# Superoxide dismutase and a small helical binder: what helps, what hurts?

### What is the target, and how does the starting design sit on it?

The target is a superoxide dismutase from the Patescibacteria group, an enzyme family that disarms superoxide.

Target sequence: MYFSPEKSPSRYRDLEDGLKHHPSETAPSRLRGPLENHIHARPTSNIKMPKKEIKQLEYAADTLRGISQKTVEIHHGKLYAGYVNKSNEIKEKLGELRKSGKADGNQTFSELRGLKVAEGFANNGVYLHENYFHILGGDGKPKGEIVENLVGRYGSIDEFKKYLSACGMAARGWAILAWDMHERELRIFTCDAQNHGGIWGAVPIIALDVYEHSYFIDTGSDRQAYINYFFDNLNWDKIEEIYQKAKEYTLD

The binder is a 66-residue minibinder.

Starting design: MLTDDQALNIAMSWGGGLNDKLEDAAEAYLAIAGKPETDEEEEAEEAAMDALKEEVREFLEEILAD

Predicted complex (target, then binder):
């Protein structure tokens, strides 16, 4: 089964039947139940879902080797921050659409579909970039229980790095070492977009960003050189922490 | 000099509404990319890639000028 990319292929654009929207102005009331003899009025909630905030870099933008300050400033300050802002914007628009009674769905040309596809892309863009920046800024020296797992699975850290690199050369967006909660194993996913290529129940541990914006200013067409620098900058203490937290959750 | 893949990958990496010009150019190219069956389709594909490369070049000049 194919996941839809967030961008519409030309076939989807050939359908010019816009959904004509005649909203129901009334949504059904939610069930309201008083408590027994001393009725607690249900609080009228004005609680808004919290906005995502831009996480600051945990190191100076000129700290990384082979990944320039200019790249980090653009990547974090413009692109990642842009996805945080876009994610918040989409959440607000989806809320407005639902409340207005105009949330009609059409798989080709509906505002709801457009927003839901964009929601997946933007939210994963936020979370993957937060992992990416969080796990950089270290000395690149592998350590922790995660190393024992990687050696057991791939034969050595060098073989793990070779395989993650091959996946990164094959991907258009990301190569992600993740904890698969279903099988309780580390697994690498090759992702052509931020909302594609992974599985539900896989927790990103090492997200290698191979979109051109990660390296083009620094190494041009040499993606492999960038991937080598990515490994040199890894913070294995942070990686181990994420790994241990991911393992705490069980589906049983 | 940008390759076809580099131009497409750069443009798509600003997708999700971050840069409409780049996203629109990438989508226009992808809508017709493939095995063209006529000279007109081949010319259209080449023109779409040329337009995409121009948008990417303009974008890179803008962000690198800071």
């Amino acid at each position: 089964m194919y996941f839809s990319p967030e961008k519409s292929p030309s076939r989807y654009r050939d359908l010019e039947d816009g959904l004509k929207h005649h909203p129901s102005e009334t949504a059904p009331s939610r069930l309201r139940g008083p408590l027994e003899n001393h009725i607690h009025a249900r609080p009228t909630s004005n609680i808004k879902m919290p906005k995502k905030e831009i996480k600051q870099l945990e190191y100076a933008a000129d700290t990384l080797r082979g990944i320039s300050q200019k790249t980090v400033e653009i990547h974090h300050g413009k692109l990642y921050a842009g996805y945080v802002n876009k994610s918040n914007e989409i959440k607000e628009k989806l809320g407005e659409l639902r409340k207005s009674g105009k949330a009609d769905g059409n798989q080709t040309f509906s505002e709801l579909r457009g927003l839901k596809v964009a929601e997946g892309f933007a939210n994963n863009g936020v979370y993957l970039h937060e992992n990416y920046f969080h796990i950089l800024g270290g000395d690149g020296k592998p350590k922790g229980e995660i190393v024992e797992n990687l050696v057991g699975r791939y034969g050595s850290i060098d073989e793990f790095k070779k395989y993650l690199s091959a996946c990164g050369m094959a991907a258009r967006g990301w190569a992600i070492l993740a904890w698969d909660m279903h099988e309780r194993e580390l697994r690498i996913f090759t992702c052509d977009a931020q909302n594609h290529g992974g599985i539900w129940g896989a927790v990103p541990i090492i997200a290698l960003d191979v979109y051109e914006h990660s390296y083009f200013i620094d190494t041009g067409s040499d993606r492999q050189a960038y991937i080598n620098y990515f490994f040199d900058n890894l913070n294995w203490d942070k990686i181990e922490e994420i790994y241990q937290k991911a393992k705490e959750y069980t589906l049983d | 000099m940008l390759t076809d893949d580099q131009a497409l990958n750069i443009a798509m990496s600003w997708g999700g509404g971050l840069n409409d010009k780049l996203e629109d150019a990438a989508e226009a190219y992808l809508a017709i990319a493939g095995k063209p069956e006529t000279d007109e389709e081949e010319e259209a594909e080449e023109a779409a890639m040329d337009a995409l490369k121009e948008e990417v070049r303009e974008f890179l000049e803008e962000i690198l000028a800071d």

Its first and third helices, with nearby loops, do most of the work. W14, on helix 1, lies against I74, K78 and L79 of the target, and L18, in the loop that follows, covers L79, G82 and Y83. Further along helix 1, I10 meets E212 and F216, while S13 hydrogen-bonds H213. On helix 3, L60 touches F216, I63 touches I74 and L64 touches I217. At the chain's end, D66 forms a salt bridge with K78.

Structures and binding effects alike are computed, the effects by scoring modelled interfaces; nothing here is measured. Each mutant starts from the template, the best design so far.

## 1. N9L with D66S

Could N9L and D66S together cost the binder some of its grip on the target?

Prediction: Yes, the grip loosens. In the template, N9 on helix 1 rests on the target's E212, and D66 pairs with K78. The mutant has no reliable modelled placement, so its new contacts can't be read. Serine has no charge to offer K78, which probably hurts, but the two changes aren't separated. The template stays as it is.

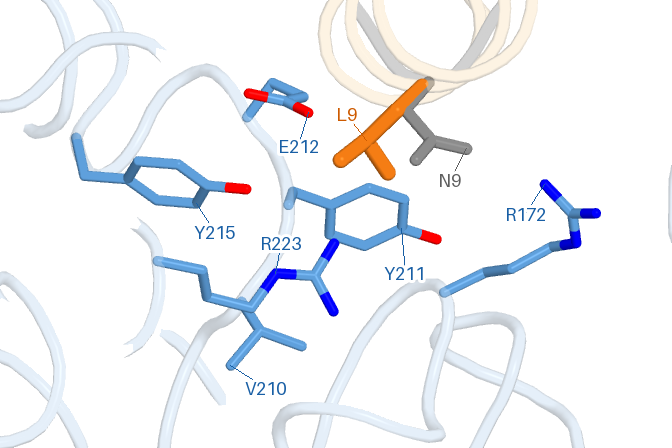
N9L near the target's R172, V210, Y211, E212, Y215 and R223, with the old side chain gray, the new one orange and the target's residues blue. Here and below, any dashes link polar atoms that lie close in one sampled model; the discussion ignores those that don't recur across predictions.

## 2. D66F

Would ordering D66F give me a better binder than I have now?

Prediction: No, a worse binder. Here the change stands alone. D66 in the template holds a salt bridge with the target's K78, and phenylalanine, being uncharged, can't replace it. That loss is a likely reason, though the mutant's own pose is too uncertain to confirm it. The template is kept.

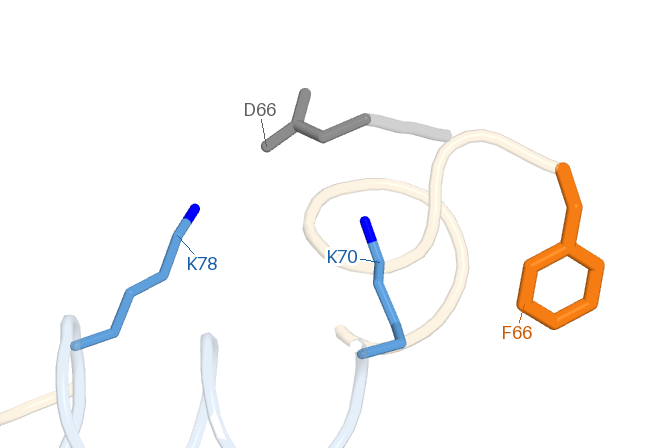
D66F beside the target's K70 and K78.

## 3. I63A

How would you describe the impact of I63A on binding?

Prediction: Negative, most likely. I63 sits on helix 3, where its side chain covers the target's I74 and its backbone hydrogen-bonds K70. Alanine is much smaller and presumably leaves I74 less covered. No trustworthy pose emerges for the mutant, so the fate of the backbone bond is unknown. The template doesn't change.

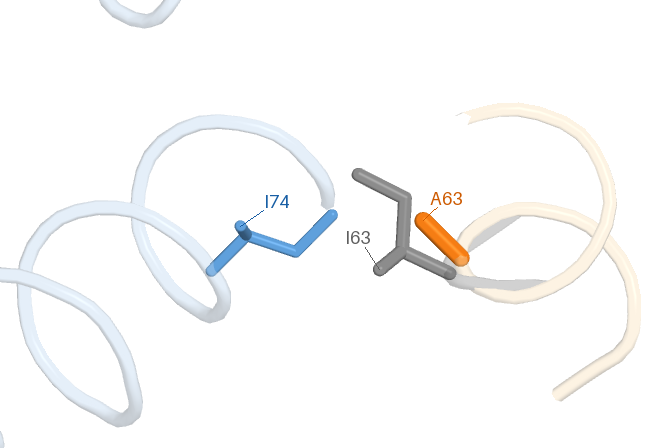
I63A beside the target's I74.

## 4. L8Y with L64Y

Could you possibly give me your verdict on L8Y plus L64Y: a help, a hindrance, or neither for binding the target?

Prediction: A help, and a large one. On helix 3, L64 touches only I217, whereas Y64 reaches K70, I74 and I217. Tyrosine's broad aromatic ring probably suits this mixed patch. On helix 1, L8 has no steady contact and Y8 makes only a glancing one with the target's E6. The whole pose also shifts, and the pair isn't split, so Y64 can't claim all the credit. Both changes join the template.

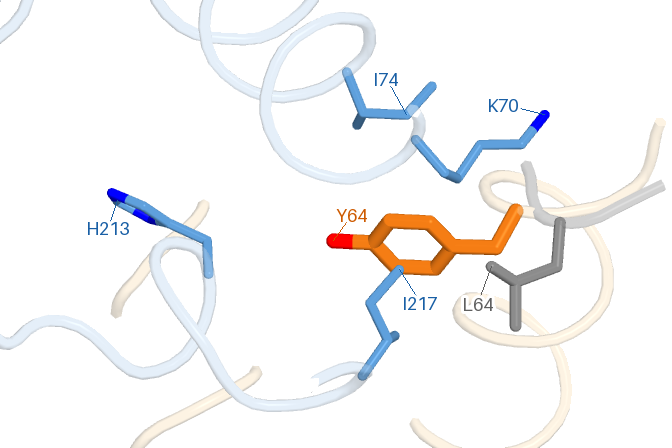
L64Y among the target's K70, I74, H213 and I217.

## 5. I10V

Could I10V cost the binder some of its grip on the target?

Prediction: No, the grip stays about as before. I10 on helix 1 touches E212 and F216, and V10 touches the same two. Valine is slightly smaller but equally greasy, which fits the even result. The pose shifts a little: W14 gains H213, and S13 now bonds to the backbone of H213 rather than its side chain. With no gain, the template keeps I10.

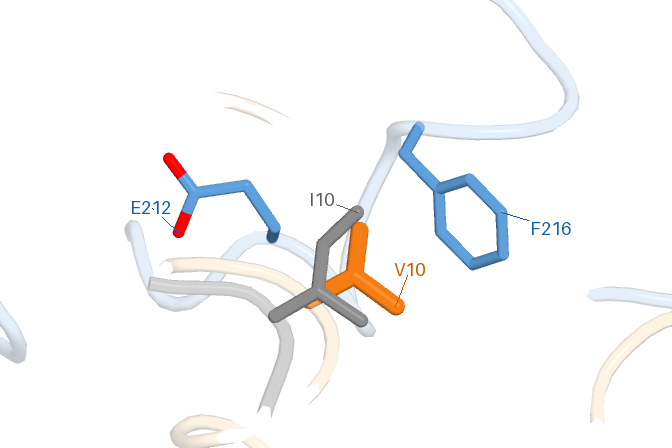
I10V beside the target's E212 and F216.

## 6. E27T with L60I

Would ordering E27T and L60I give me a better binder than I have now?

Prediction: Yes, a better binder. E27, on helix 2, hydrogen-bonds the backbone of the target's R11; T27 gives that up and holds nothing steadily. On helix 3, I60 still covers F216, just as L60 does. Y64 now reaches F216 too, while L2 lets go of it. These contacts don't clearly explain the gain, nor show which change brings it. Both enter the template.

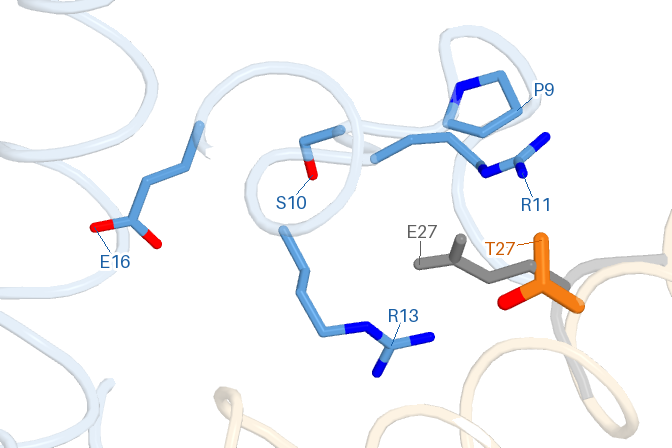
E27T near the target's P9, S10, R11, R13 and E16.

## 7. Y64W with D66R

How would you describe the impact of Y64W and D66R on binding?

Prediction: Strongly negative, most likely. In the template, Y64 covers I74, F216 and I217 and hydrogen-bonds K70 through its backbone, while D66 only grazes K70. The mutant has no dependable pose. Arginine puts a positive charge near the target's lysine, a plausible source of repulsion, and tryptophan is bulkier than tyrosine. How the blame divides is unknown. The template stands.

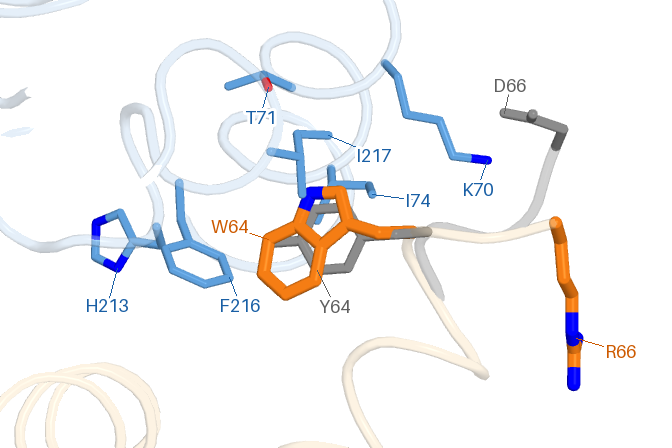
Y64W and D66R near the target's K70, T71, I74, H213, F216 and I217.

## 8. L18I with Y64E

Could you possibly give me your verdict on L18I plus Y64E: a help, a hindrance, or neither for binding the target?

Prediction: A hindrance, and a severe one. L18 covers L79, G82 and Y83, and Y64 covers I74, F216 and I217. Glutamate places a charge against that greasy trio, which is probably costly even with K70 close by. L18I is a milder swap, but its share can't be isolated, and the mutant's pose is unreliable. The template is unchanged.

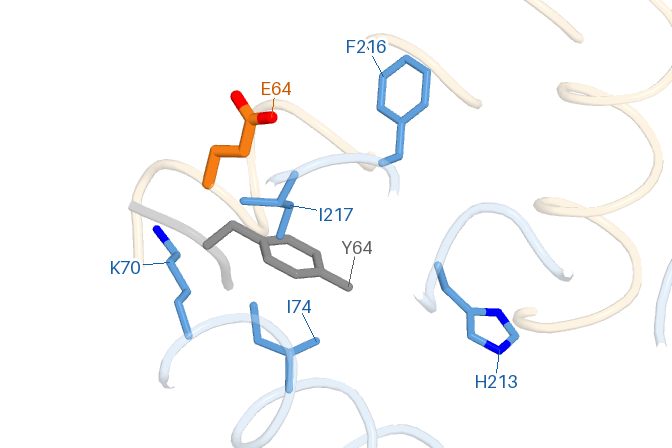
Y64E among the target's K70, I74, H213, F216 and I217.

## 9. I63M

Could I63M cost the binder some of its grip on the target?

Prediction: No, the grip tightens. I63 touches I74 alone, while M63 reaches both I74 and K78. Methionine's longer, flexible, greasy side chain probably accounts for the extra reach. The pose shifts as well, and S13 picks up contact with E212. As a single change, I63M earns its place in the template.

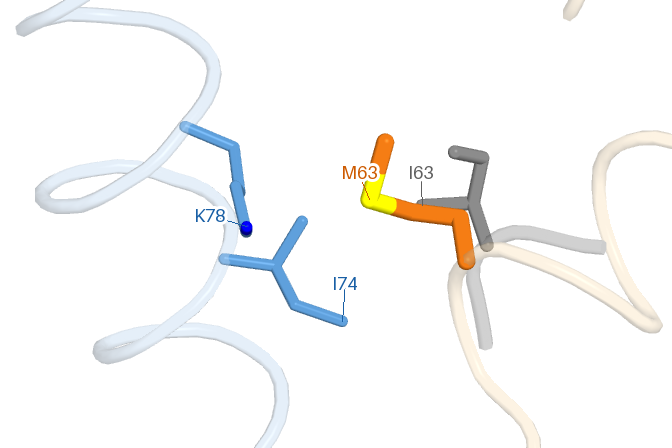
I63M beside the target's I74 and K78.

## 10. S13L with T27D

Would ordering S13L and T27D give me a better binder than I have now?

Prediction: No, a much worse binder. S13, on helix 1, touches Y211, E212 and H213, and it hydrogen-bonds H213 through both its backbone and its side chain. Leucine is bulkier and its side chain can't hydrogen-bond, a likely handicap here. T27 has no steady contact to lose. The mutant's pose can't be trusted, and the changes come together. The template keeps S13 and T27.

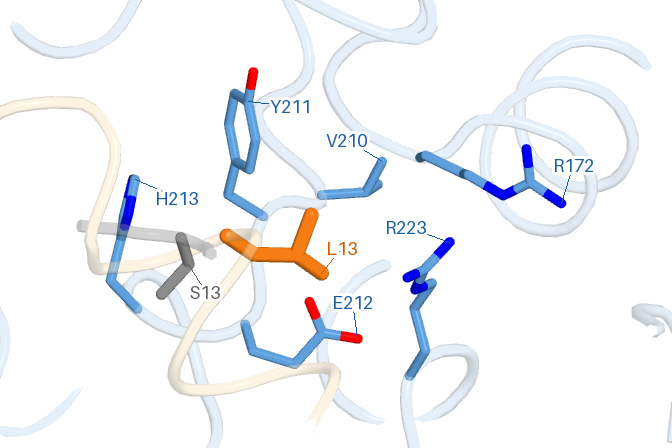
S13L near the target's R172, V210, Y211, E212, H213 and R223.

## 11. N9Y with S13Y

How would you describe the impact of N9Y and S13Y on binding?

Prediction: Strongly negative, most likely. N9 rests on E212, and S13 has its close contacts and two hydrogen bonds at H213. Both changes put a large ring where a small side chain sits, and crowding is a reasonable suspicion. With no firm pose, neither change can be singled out. The template remains.

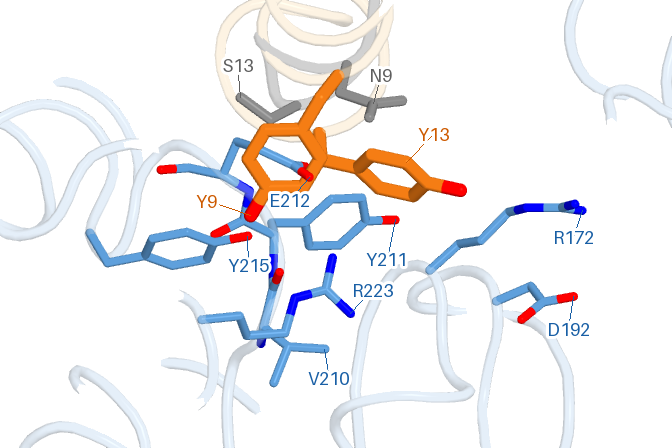
S13Y and N9Y near the target's R172, D192, V210, Y211, E212, Y215 and R223.

## 12. E23Q with M63L

Could you possibly give me your verdict on E23Q plus M63L: a help, a hindrance, or neither for binding the target?

Prediction: A hindrance, and a severe one. Oddly, L63 still touches I74 and K78, just as M63 does. E23, on helix 2, only brushes the target's E16, and Q23 holds nothing steady. The damage shows elsewhere as the pose shifts: I10 loses F216, and S13 loses E212 and its backbone bond to H213. New polar contacts from D5, Q6 and N9 don't make up for it. Why the pose moves isn't clear. The template keeps E23 and M63.

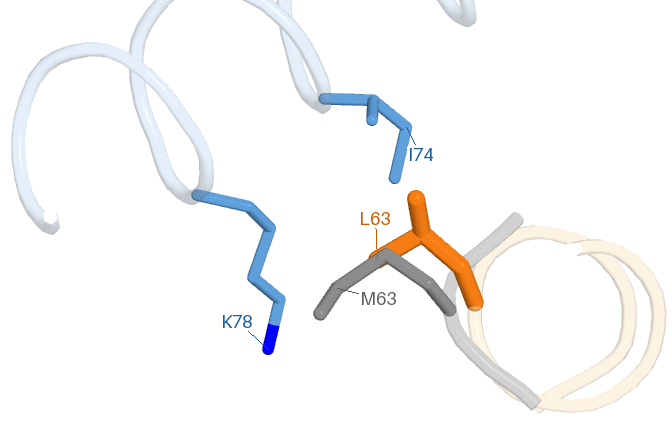
M63L beside the target's I74 and K78.

## 13. N9R

Could N9R cost the binder some of its grip on the target?

Prediction: No, the grip stays about as before. N9 rests on E212; R9 does too, and adds a salt bridge with it. But R9 also lies close to the target's R172, and that like charge may offset the benefit. D24 gains a salt bridge with the target's R30 as the pose shifts. The template keeps N9.

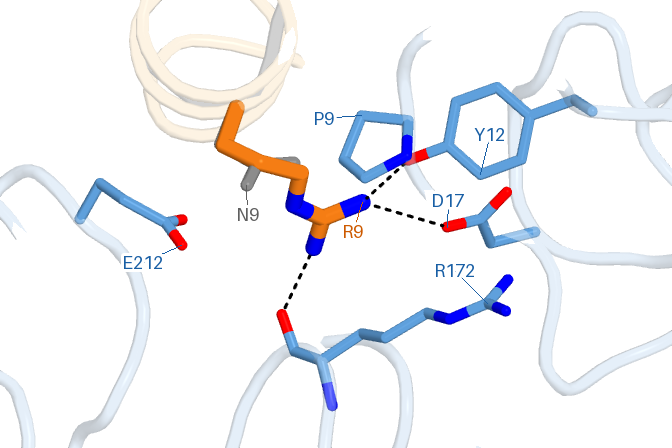
N9R near the target's P9, Y12, D17, R172 and E212.

## 14. N9K with L18E

Would ordering N9K and L18E give me a better binder than I have now?

Prediction: No, a much worse binder. K9 still touches E212, as N9 does. L18 covers L79, G82 and Y83, but E18 merely brushes G82 and N85. Trading a greasy side chain for a charged one probably costs that cover. The salt bridge between D66 and K70 also disappears as the pose shifts. The changes aren't tested apart, and the template holds.

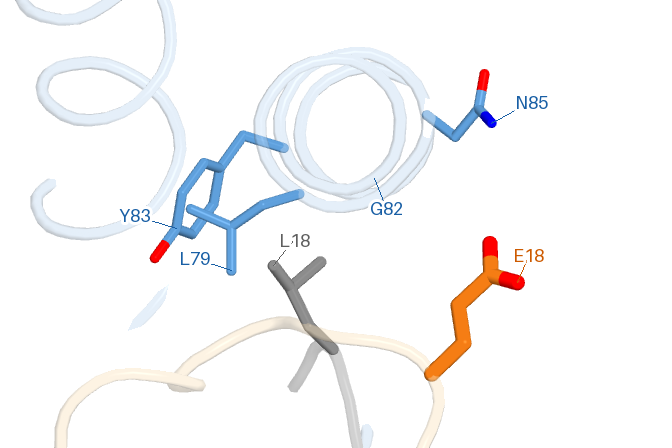
L18E near the target's L79, G82, Y83 and N85.

## 15. S13Y with T27K

How would you describe the impact of S13Y and T27K on binding?

Prediction: Strongly negative, most likely. S13 holds H213 with two hydrogen bonds and also touches Y211 and E212, while T27 has no steady contact. Tyrosine's bulk at 13 is the likelier problem, though T27K may contribute. The mutant again lacks a trustworthy pose. The template is untouched.

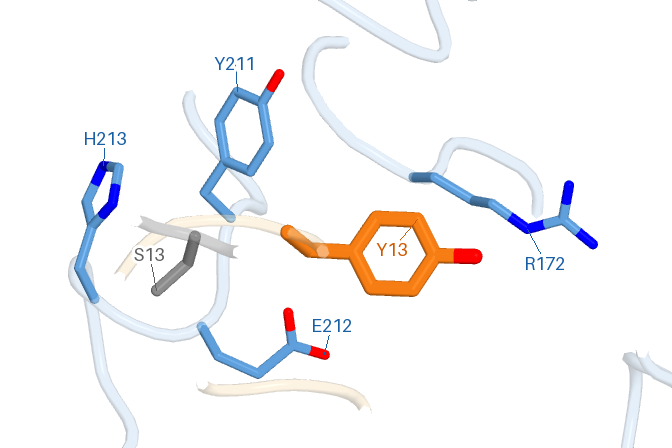
S13Y near the target's R172, Y211, E212 and H213.

## 16. I10L with Y64V

Could you possibly give me your verdict on I10L plus Y64V: a help, a hindrance, or neither for binding the target?

Prediction: A hindrance, and a severe one. Y64 touches K70, I74, F216 and I217; V64 keeps only I217 and loses the backbone bond to K70. Valine's smaller size probably explains the lost cover. L10 touches E212 instead of F216, and S13 loses its backbone bond to H213. L2 regains F216, yet the total still falls. The template keeps I10 and Y64.

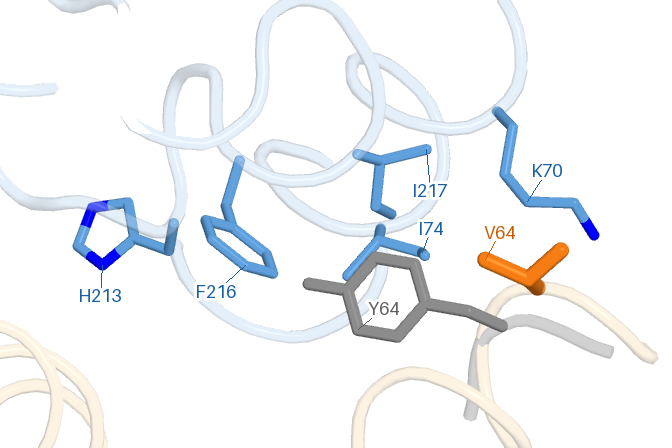
Y64V among the target's K70, I74, H213, F216 and I217.

## 17. I10E with A65W

Could I10E and A65W together cost the binder some of its grip on the target?

Prediction: Yes, the grip loosens badly. I10 covers F216; E10 instead touches H213 and hydrogen-bonds its backbone. S13 loses both its bonds to H213, and W65 lacks the backbone bond that A65 makes to K70. Giving up greasy cover on F216 for a charge is a plausible cost, but the two changes can't be told apart. The template stays.

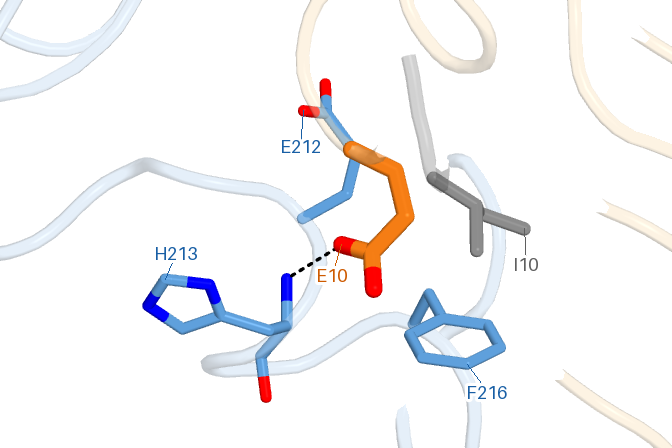
I10E beside the target's E212, H213 and F216.

## Which design comes out on top?

The best design is the template after I63M, carrying L8Y, L64Y, E27T, L60I and I63M. It is predicted to bind far better than the starting design, with a confident modelled interface.

Best design: MLTDDQAYNIAMSWGGGLNDKLEDAATAYLAIAGKPETDEEEEAEEAAMDALKEEVREFIEEMYAD

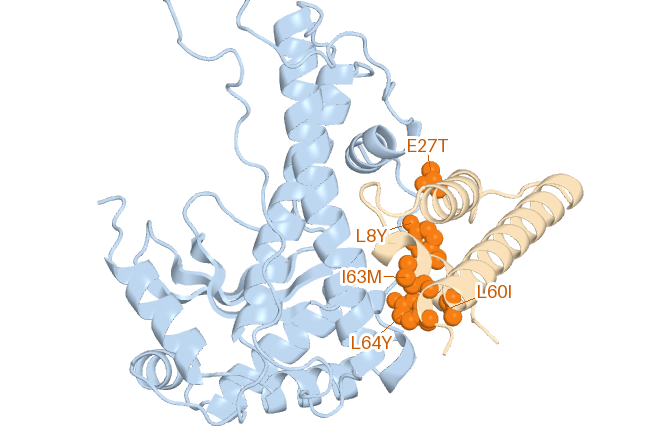
The whole final complex, with the target pale blue, the binder pale orange and the side chains that differ from the start shown as orange spheres.

## What does this target want from a binder?

The predictions favor greasy cover over I74, L79, F216 and I217, with polar contacts at the edges. W14 and L18 supply much of it from the first helix and its loop. W14 is never varied, and both replacements at L18 fail in company. Position 10 suits isoleucine or valine; leucine and glutamate fail there, but only in pairs.

On helix 3, position 60 accepts isoleucine on F216, and position 63 favors methionine over isoleucine, with alanine poorer than isoleucine. Leucine at 63 fails alongside E23Q, so greasiness alone may not be enough. Tyrosine looks best at 64: tryptophan, glutamate and valine all fail there, though each has a partner.

Position 13 seems to want a small, polar serine beside H213, since leucine and tyrosine fail in every pairing tried. Position 9 tolerates asparagine or arginine beside E212. An acid at 66 suits the lysines K70 and K78; replacing it with phenylalanine alone already hurts.

What to avoid, then? Most likely bulk at 13, charge within the greasy patch, and the loss of the acid at 66.